# Fitting a minibinder to a bacterial peptidase M50 protein

A protein surface rich in leucine, isoleucine, alanine and glycine poses an awkward chemical problem. It offers plenty of nonpolar area but few directional interactions, so a binder has little to distinguish one position from another. The target here, a bacterial peptidase M50 domain-containing protein, presented such a site, mostly helical and bordered by loops.

Target sequence: MINQWLKGIRKTASRIQLFLLLILSSPHAPADLSKTLTGGWISVGTLGMLLTHEAGHMGVAAAMGIDADIDDFTVVYPGKNLTPRQQLRIASAGFQTQWLLSEVAFKYLNDGEIARRSLAAGAIITHLGISATYLTFLKDHEDGDIMGIANALGRNKDLVAALVAFPALLDTWRLLGNPPTWVPSLSAASKGLMATWVWSW

Starting minibinder, 64 residues: MSEIEKLEILKFAAEYIIEQRKEALANATSEDMIQFNSSFLAFFYLLKGDLEEDIERKKKEAAQ

In silico complex, binder last:
């Protein structure tokens, strides 16, 4: 009882703190107006990516007729025992929607308009940050997405974290140099293949 | 838009997020907040460093 209570408090606090940290991370007003506007668009992109990730969980749960609730700015599924298939699809849905938005953001990053590029930059680097956090810290959280996927599949959490982070590793390379022309294609294909496989499983 | 301009926007985004996360880490009161912000900062410091190197390389190439 006490351990389940403490786990519930940590789950709620972790999701609330993550949400609040990213929502409440407002730019301070720099002296350069151009950088202030760019920071604003980056913040919108960051928020957009985080909301897209969480909306994926809620949207897939709703499509399956599974009640989702918002408790202290997190999505919860009270009193529901999920089948492994349901759990796989819901737990991975945040990354699926995040991956879709990341490909749109990569297209916009090459656009000529500063506001769209800044928004895309915020979304892309937030996508990378989420993935890096799940590769390292969040893969060990009982209520986290990686653990949800691993438990559904009966697979090792480190393997699942590596697979989920694989497109983001390529996307980091995609940003940082003159990547081989196969890097963007492999990243996009891996996102599509894993998402398709989830719905085939 | 030039490759250098794209990299400069990405570098600014990384710098912007680094400063926000430094403030969040300084104010963090829970283990989860500390771990999240520390992991985020470590990644973004690495990303910023790589972006700086790439920008400098591109500038040298353009000057040749």
């Amino acid at each position: 009882m006490i351990n389940q209570w403490l786990k519930g408090i940590r789950k709620t606090a972790s999701r609330i703190q993550l949400f609040l940290l990213l929502i409440l991370s407002s730019p301070h007003a720099p002296a350069d107006l151009s950088k202030t506007l760019t920071g604003g668009w980056i913040s919108v992109g960051t928020l957009g990516m985080l909301l897209t990730h969480e909306a994926g969980h809620m949207g897939v749960a709703a499509a399956m007729g599974i009640d989702a609730d918002i408790d202290d700015f997190t999505v919860v599924y009270p009193g529901k025992n999920l089948t492994p298939r349901q759990q796989l699809r819901i737990a991975s849905a945040g990354f699926q929607t995040q991956w879709l938005l990341s490909e749109v953001a990569f297209k916009y990053l090459n656009d000529g308009e500063i506001a769209r590029r800044s928004l895309a930059a915020g979304a892309i680097i937030t996508h990378l940050g989420i993935s890096a956090t799940y590769l390292t810290f969040l893969k060990d959280h009982e209520d986290g997405d990686i653990m949800g996927i691993a438990n559904a599949l009966g697979r090792n959490k480190d393997l699942v974290a590596a697979l989920v982070a694989f497109p983001a590793l390529l996307d980091t390379w995609r940003l940082l140099g003159n990547p081989p022309t196969w890097v963007p294609s492999l990243s996009a294909a891996s996102k599509g293949l894993m998402a398709t496989w989830v719905w085939s499983w | 838009m030039s490759e250098i301009e794209k990299l400069e926007i990405l570098k600014f985004a990384a710098e912007y997020i680094i400063e926000q996360r430094k403030e969040a880490l300084a104010n963090a009161t829970s283990e989860d907040m500390i771990q999240f912000n520390s992991s985020f900062l470590a990644f973004f410091y690495l990303l910023k460093g790589d972006l700086e190197e790439d920008i400098e390389r591109k500038k040298k190439e353009a000057a040749q």

Each mutant was made from the best design so far, called the parent, and compared with it. All substitutions were in the binder. The structures and effects came from computation, and none was measured experimentally.

## 1. I9K and F43G

I9K put a charge on the binder's first helix, and F43G removed a ring from its second. The starting design could not be placed reliably on the target, so neither original residue had known contacts. The mutant's affinity was estimated to be lower than the parent's. Its placement was also uncertain, although glycine may have destabilized the helix.

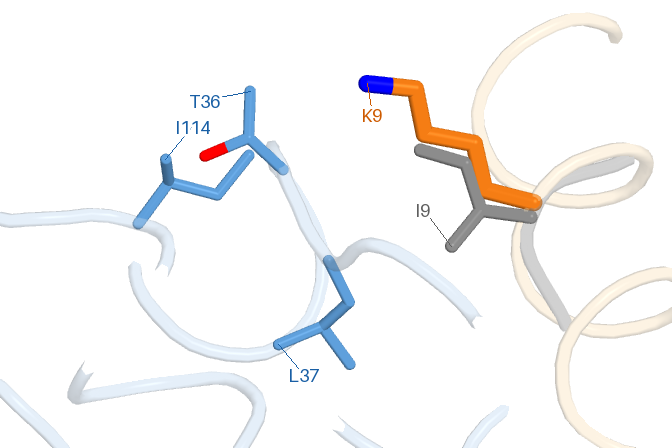
I9K near target T36, L37 and I114, with the old binder overlaid on the new pose; old side chains are gray, new ones orange and target residues blue. The close-ups each come from a single predicted structure, whose polar contacts are dashed; the discussion ignores those that don't recur across predictions.

## 2. L46W

L46, a second-helix residue without established contacts, became tryptophan. The swap was predicted to leave an about equally good binder, and the parent stayed. W46 rested against target T172, apparently too little to matter alone.

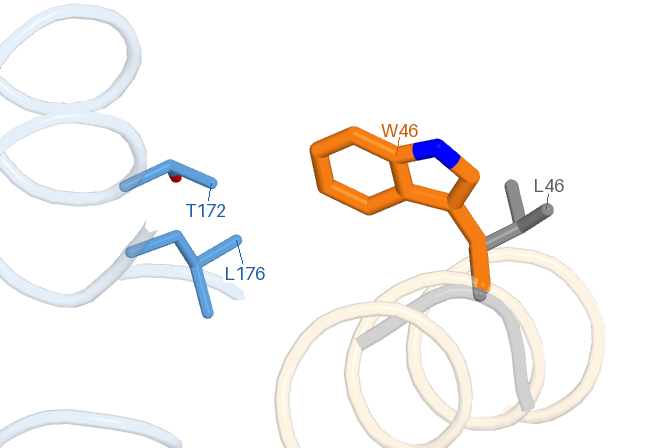
L46W beside target T172 and L176.

## 3. F12A and Y16G

These substitutions stripped two aromatic rings, neither with a known partner, from the first helix. The computed effect on binding was unfavorable. No reliable pose emerged to explain it, though lost nonpolar surface and a more flexible helix were plausible causes.

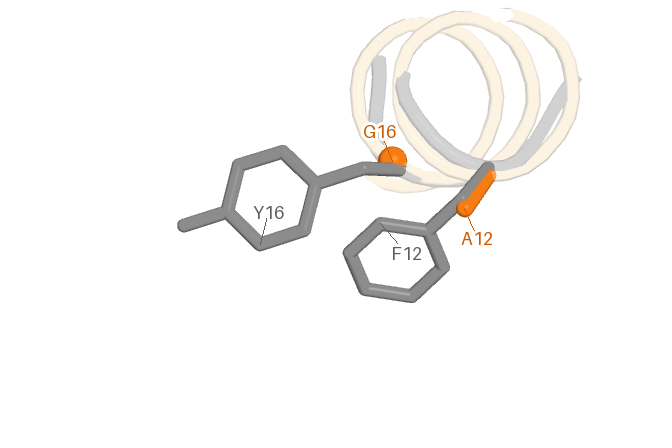
Y16G and F12A, with the old binder overlaid on the new pose and no target residue near enough to draw.

## 4. Y16L and S30L

Leucine replaced both Y16 in the first helix and S30 in the connecting loop, whose contacts were likewise unknown. The pair appeared to leave predicted affinity lower. The binder again lacked a dependable position, so the cause remained open.

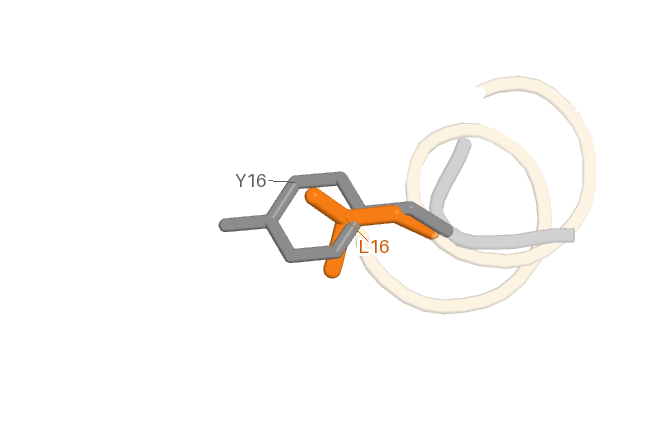
Y16L, with the old binder overlaid on the new pose and no target residue within drawing range.

## 5. R21D

R21D reversed a charge on the first helix, where the arginine had no assignable partner. Incorporating it was expected to leave affinity essentially unaltered, and it was not kept. D21 touched target F19, a ring that probably had little to offer a carboxylate.

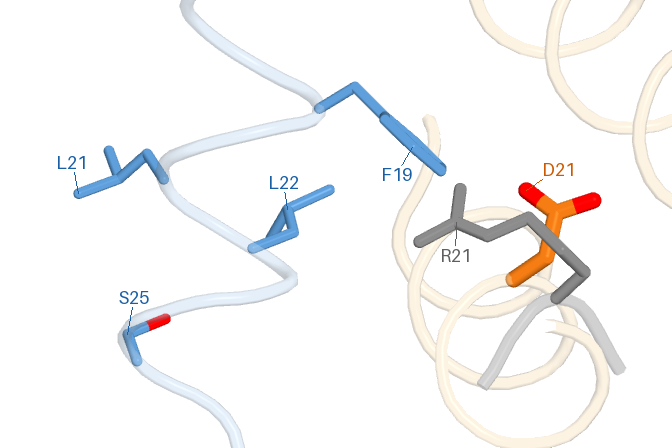
R21D near target F19, L21, L22 and S25.

## 6. I9M and F43L

I9 and F43, one on each helix and still without defined contacts, were exchanged for other nonpolar residues. This mutant's estimated affinity fell below the parent's. The modelled complex was too uncertain to show why.

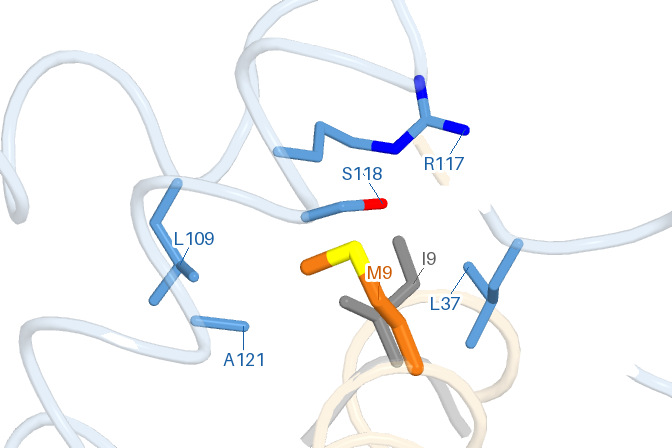
I9M among target L37, L109, R117, S118 and A121, with the old binder overlaid on the new pose.

## 7. K6L and L51M

K6L removed a charge from the first helix, while L51M put a more flexible side chain on the second. Neither old residue had a known partner. Swapping them in was predicted to give a weaker binder, and there were no trustworthy contacts to account for it.

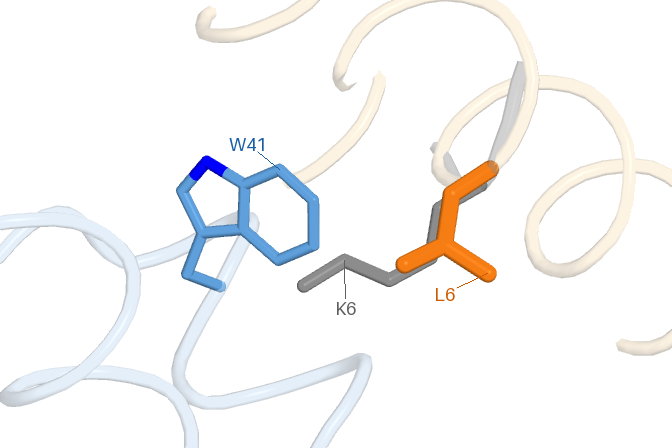
K6L near target W41, with the old binder overlaid on the new pose.

## 8. L46W and D50K

L46W returned alongside a charge reversal one turn further along the second helix. Neither L46 nor D50 had defined contacts in the parent, which was still the starting design. The computed effect on binding was strongly favorable, and this mutant became the parent.

W46 lay against target T172 and L176, and K50 also met L176. Since tryptophan alone had been neutral, D50K made the difference in that background, although whether it needed W46 was untested. Lysine's long hydrocarbon stem could plausibly cover a leucine while holding its charge out in water, which the short aspartate could not do.

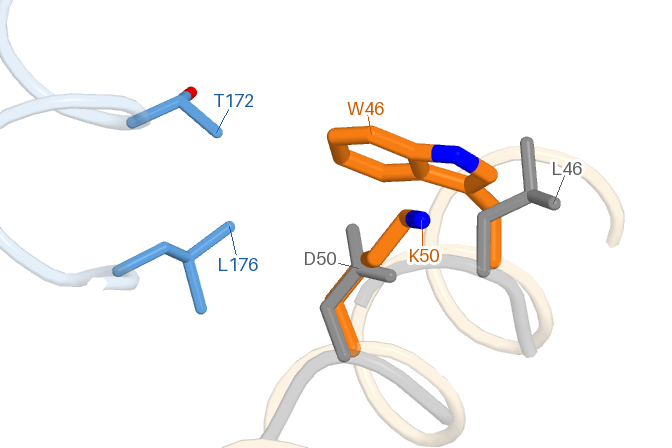
D50K and L46W beside target T172 and L176.

## 9. Y16V

Valine replaced Y16, which had reached from the first helix to touch target G39 and hydrogen-bond to target S43. The substitution appeared to leave predicted affinity higher, and it was carried forward.

V16 gave up both interactions and settled against target I42. A compact nonpolar side chain may have fitted between the helices more comfortably, outweighing the lost hydrogen bond. Glycine and leucine had been tried here only with other substitutions and in a different parent, so they offered no clean size comparison.

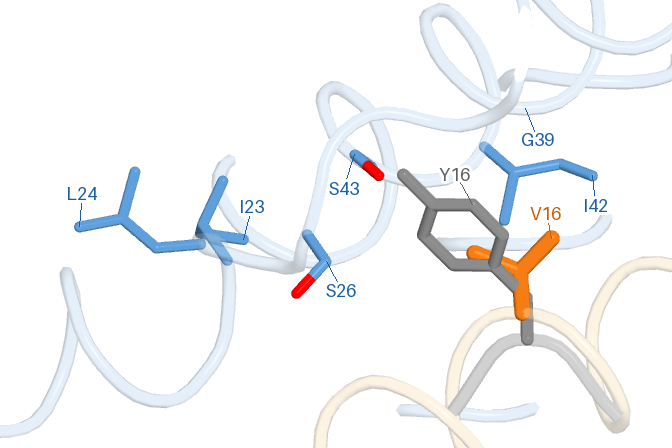
Y16V with nearby target residues including G39, I42 and S43.

## 10. K50F

K50, which leaned on target L176 from the second helix, became phenylalanine. Incorporating the ring was expected to reduce affinity sharply.

F50 still touched L176, and binder F44 gained a contact with target G129, so the contacts alone did not explain the loss. With aspartate and phenylalanine both faring worse than lysine, this position may have needed flexibility or positive charge as well as nonpolar surface.

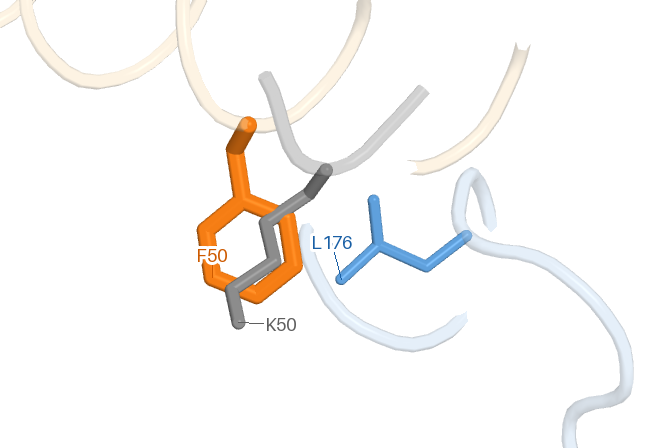
K50F beside target L176.

## 11. L10D and D32N

Aspartate replaced L10, which sat on the first helix against target L109, A121 and L175. Asparagine replaced D32, which only grazed target H141 from the start of the second helix. The mutant's affinity was estimated to be far below the parent's.

The binder no longer had a reliable pose. Forcing a charge into a nonpolar pocket was the likeliest cause, because a carboxylate would shed water there without finding a polar partner. A contribution from D32N could not be excluded.

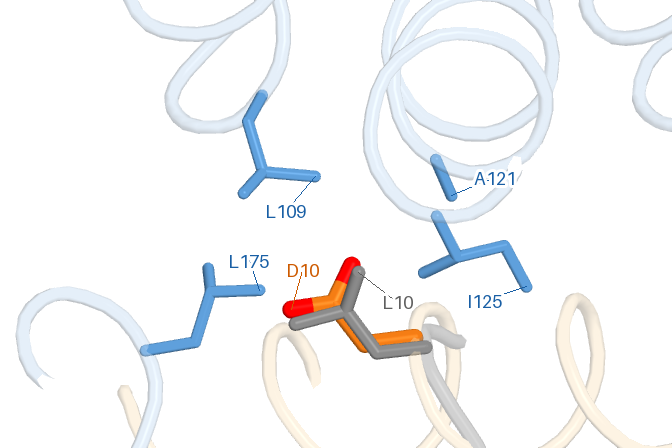
L10D overlaid on the earlier design's pose, among target L109, A121, I125 and L175.

## 12. F43L and L47F

This pair effectively moved a ring one turn along the second helix. F43 had covered target L128, G129 and A132, while L47 touched target I125. The exchange was predicted to leave a much weaker binder.

L43 merely brushed A132, whereas F47 reached target I125, L128, T172 and L176. Binder F44 picked up G129, but binder A13 lost I125 and binder Q20 lost its hydrogen bond to target S43. Leucine may have underfilled the hollow over the target's glycine and alanine, or the new ring may have displaced the first helix. The two effects could not be separated.

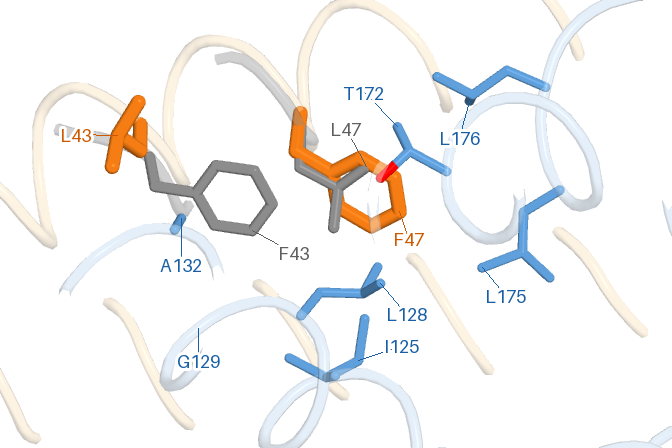
L47F and F43L with target residues including I125, L128, G129, A132, T172 and L176.

## 13. I9L and D32F

On the first helix, leucine replaced I9, which contacted target I114 and R117. On the second, phenylalanine replaced D32, with its glancing touch on target H141. The computed effect on binding was favorable, and both substitutions passed into the parent.

L9 lay along target R117, S118 and A121. F32 spread across target D72, F73, F137, L138 and H141, and binder F44 gained target G129. The ring probably buried an aromatic patch while removing a negative charge near D72, and leucine generally suits helices better than isoleucine. Neither substitution was tested alone, so the credit belonged to the pair.

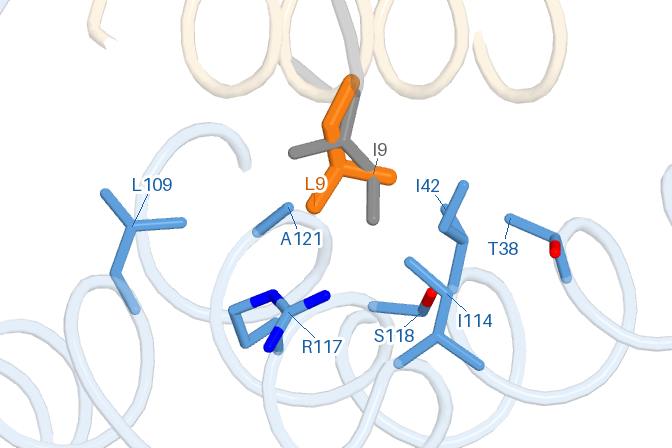
I9L with target residues including I114, R117, S118 and A121.

## 14. F44L

F44, which pressed against target I125 and G129 from the second helix, was trimmed to leucine. This seemed to leave modelled affinity higher, and the mutant became the parent.

L44 itself only skimmed I125. Elsewhere, binder I17 gained target I42, binder F32 gained target T74, and binder S30 formed a hydrogen bond to target D72. Binder A13 and F40 lost target I125 and I130, respectively. Removing bulk may have let the whole binder settle into a better position.

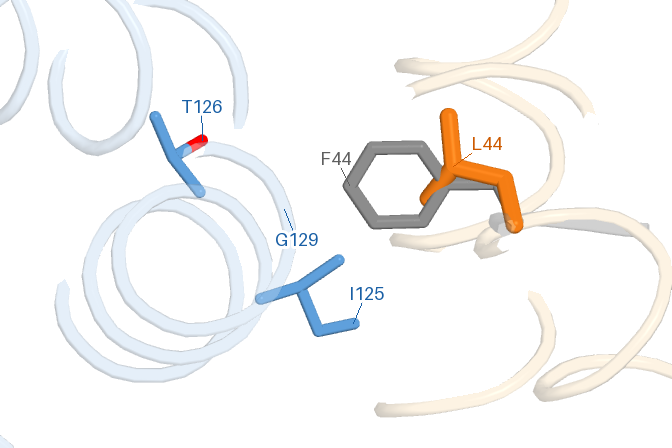
F44L near target I125, T126 and G129.

## 15. L10D and F40S

Each helix received a polar residue. L10 had occupied the pocket formed by target L109, A121 and L175, and F40 had covered target T126, G129 and T133. Incorporating the pair was expected to reduce affinity greatly.

The binder could no longer be placed with confidence, probably because two nonpolar anchors were gone. Both mutants containing L10D behaved this way, which cast suspicion on it without isolating it.

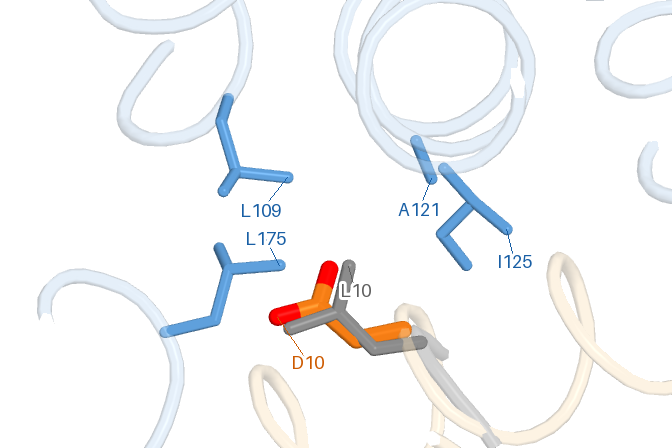
L10D superimposed on the earlier design's pose, near target L109, A121, I125 and L175.

## 16. D54Y

Late in the second helix, tyrosine replaced D54, which hydrogen-bonded to the backbone of target G177. The mutant's estimated affinity was close to the parent's, so the parent was retained. Y54 rested on target L176 instead, apparently trading the hydrogen bond for packing of similar value.

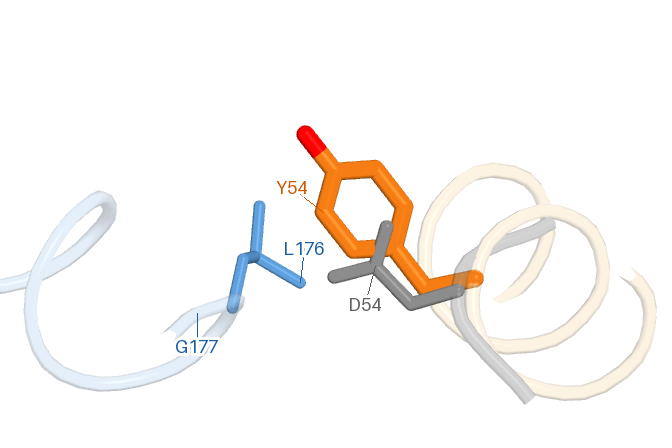
D54Y beside target L176 and G177.

## What this target wants from a binder

The best design was mutant 14, which carried I9L, Y16V, D32F, F44L, L46W and D50K. It had a confidently modelled interface and was predicted to bind far better than the starting design.

Its sequence: MSEIEKLELLKFAAEVIIEQRKEALANATSEFMIQFNSSFLAFLYWLKGKLEEDIERKKKEAAQ

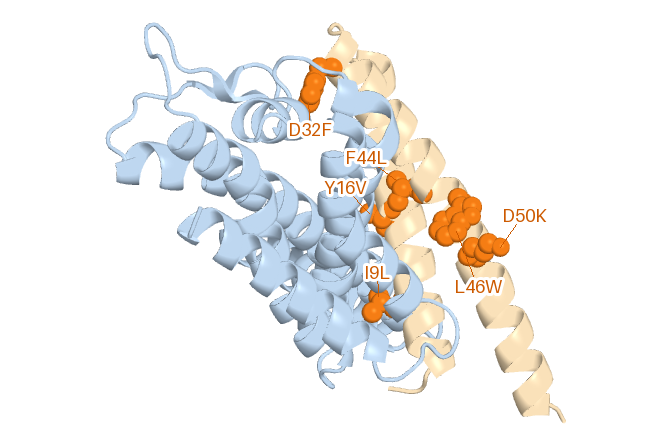
The final complex, with the target pale blue, the binder pale orange and side chains that differ from the start as orange spheres.

The predictions favored a nonpolar face with side chains sized to the target's contours. On the binder's first helix, that meant leucines at 9 and 10 around target A121, and a compact valine at 16 against target I42. On the second, the favored design set F32 by target F73 and L138, and laid F36, F40 and F43 along the target helix bearing G129 and T133. Leucine beat phenylalanine at binder position 44, while W46 and K50 worked as a pair near target T172 and L176.

Hydrogen bonds from binder Q20, S30, D54 and K58 reached target S43, D72, G177 and N178, respectively, although the one from D54 was replaceable.

The predictions argued against aspartate or phenylalanine at binder position 50 and tyrosine at 16. Less directly, because the evidence came from paired substitutions, they discouraged a charge at 10, a small polar residue at 40, and moving the ring from 43 to 47.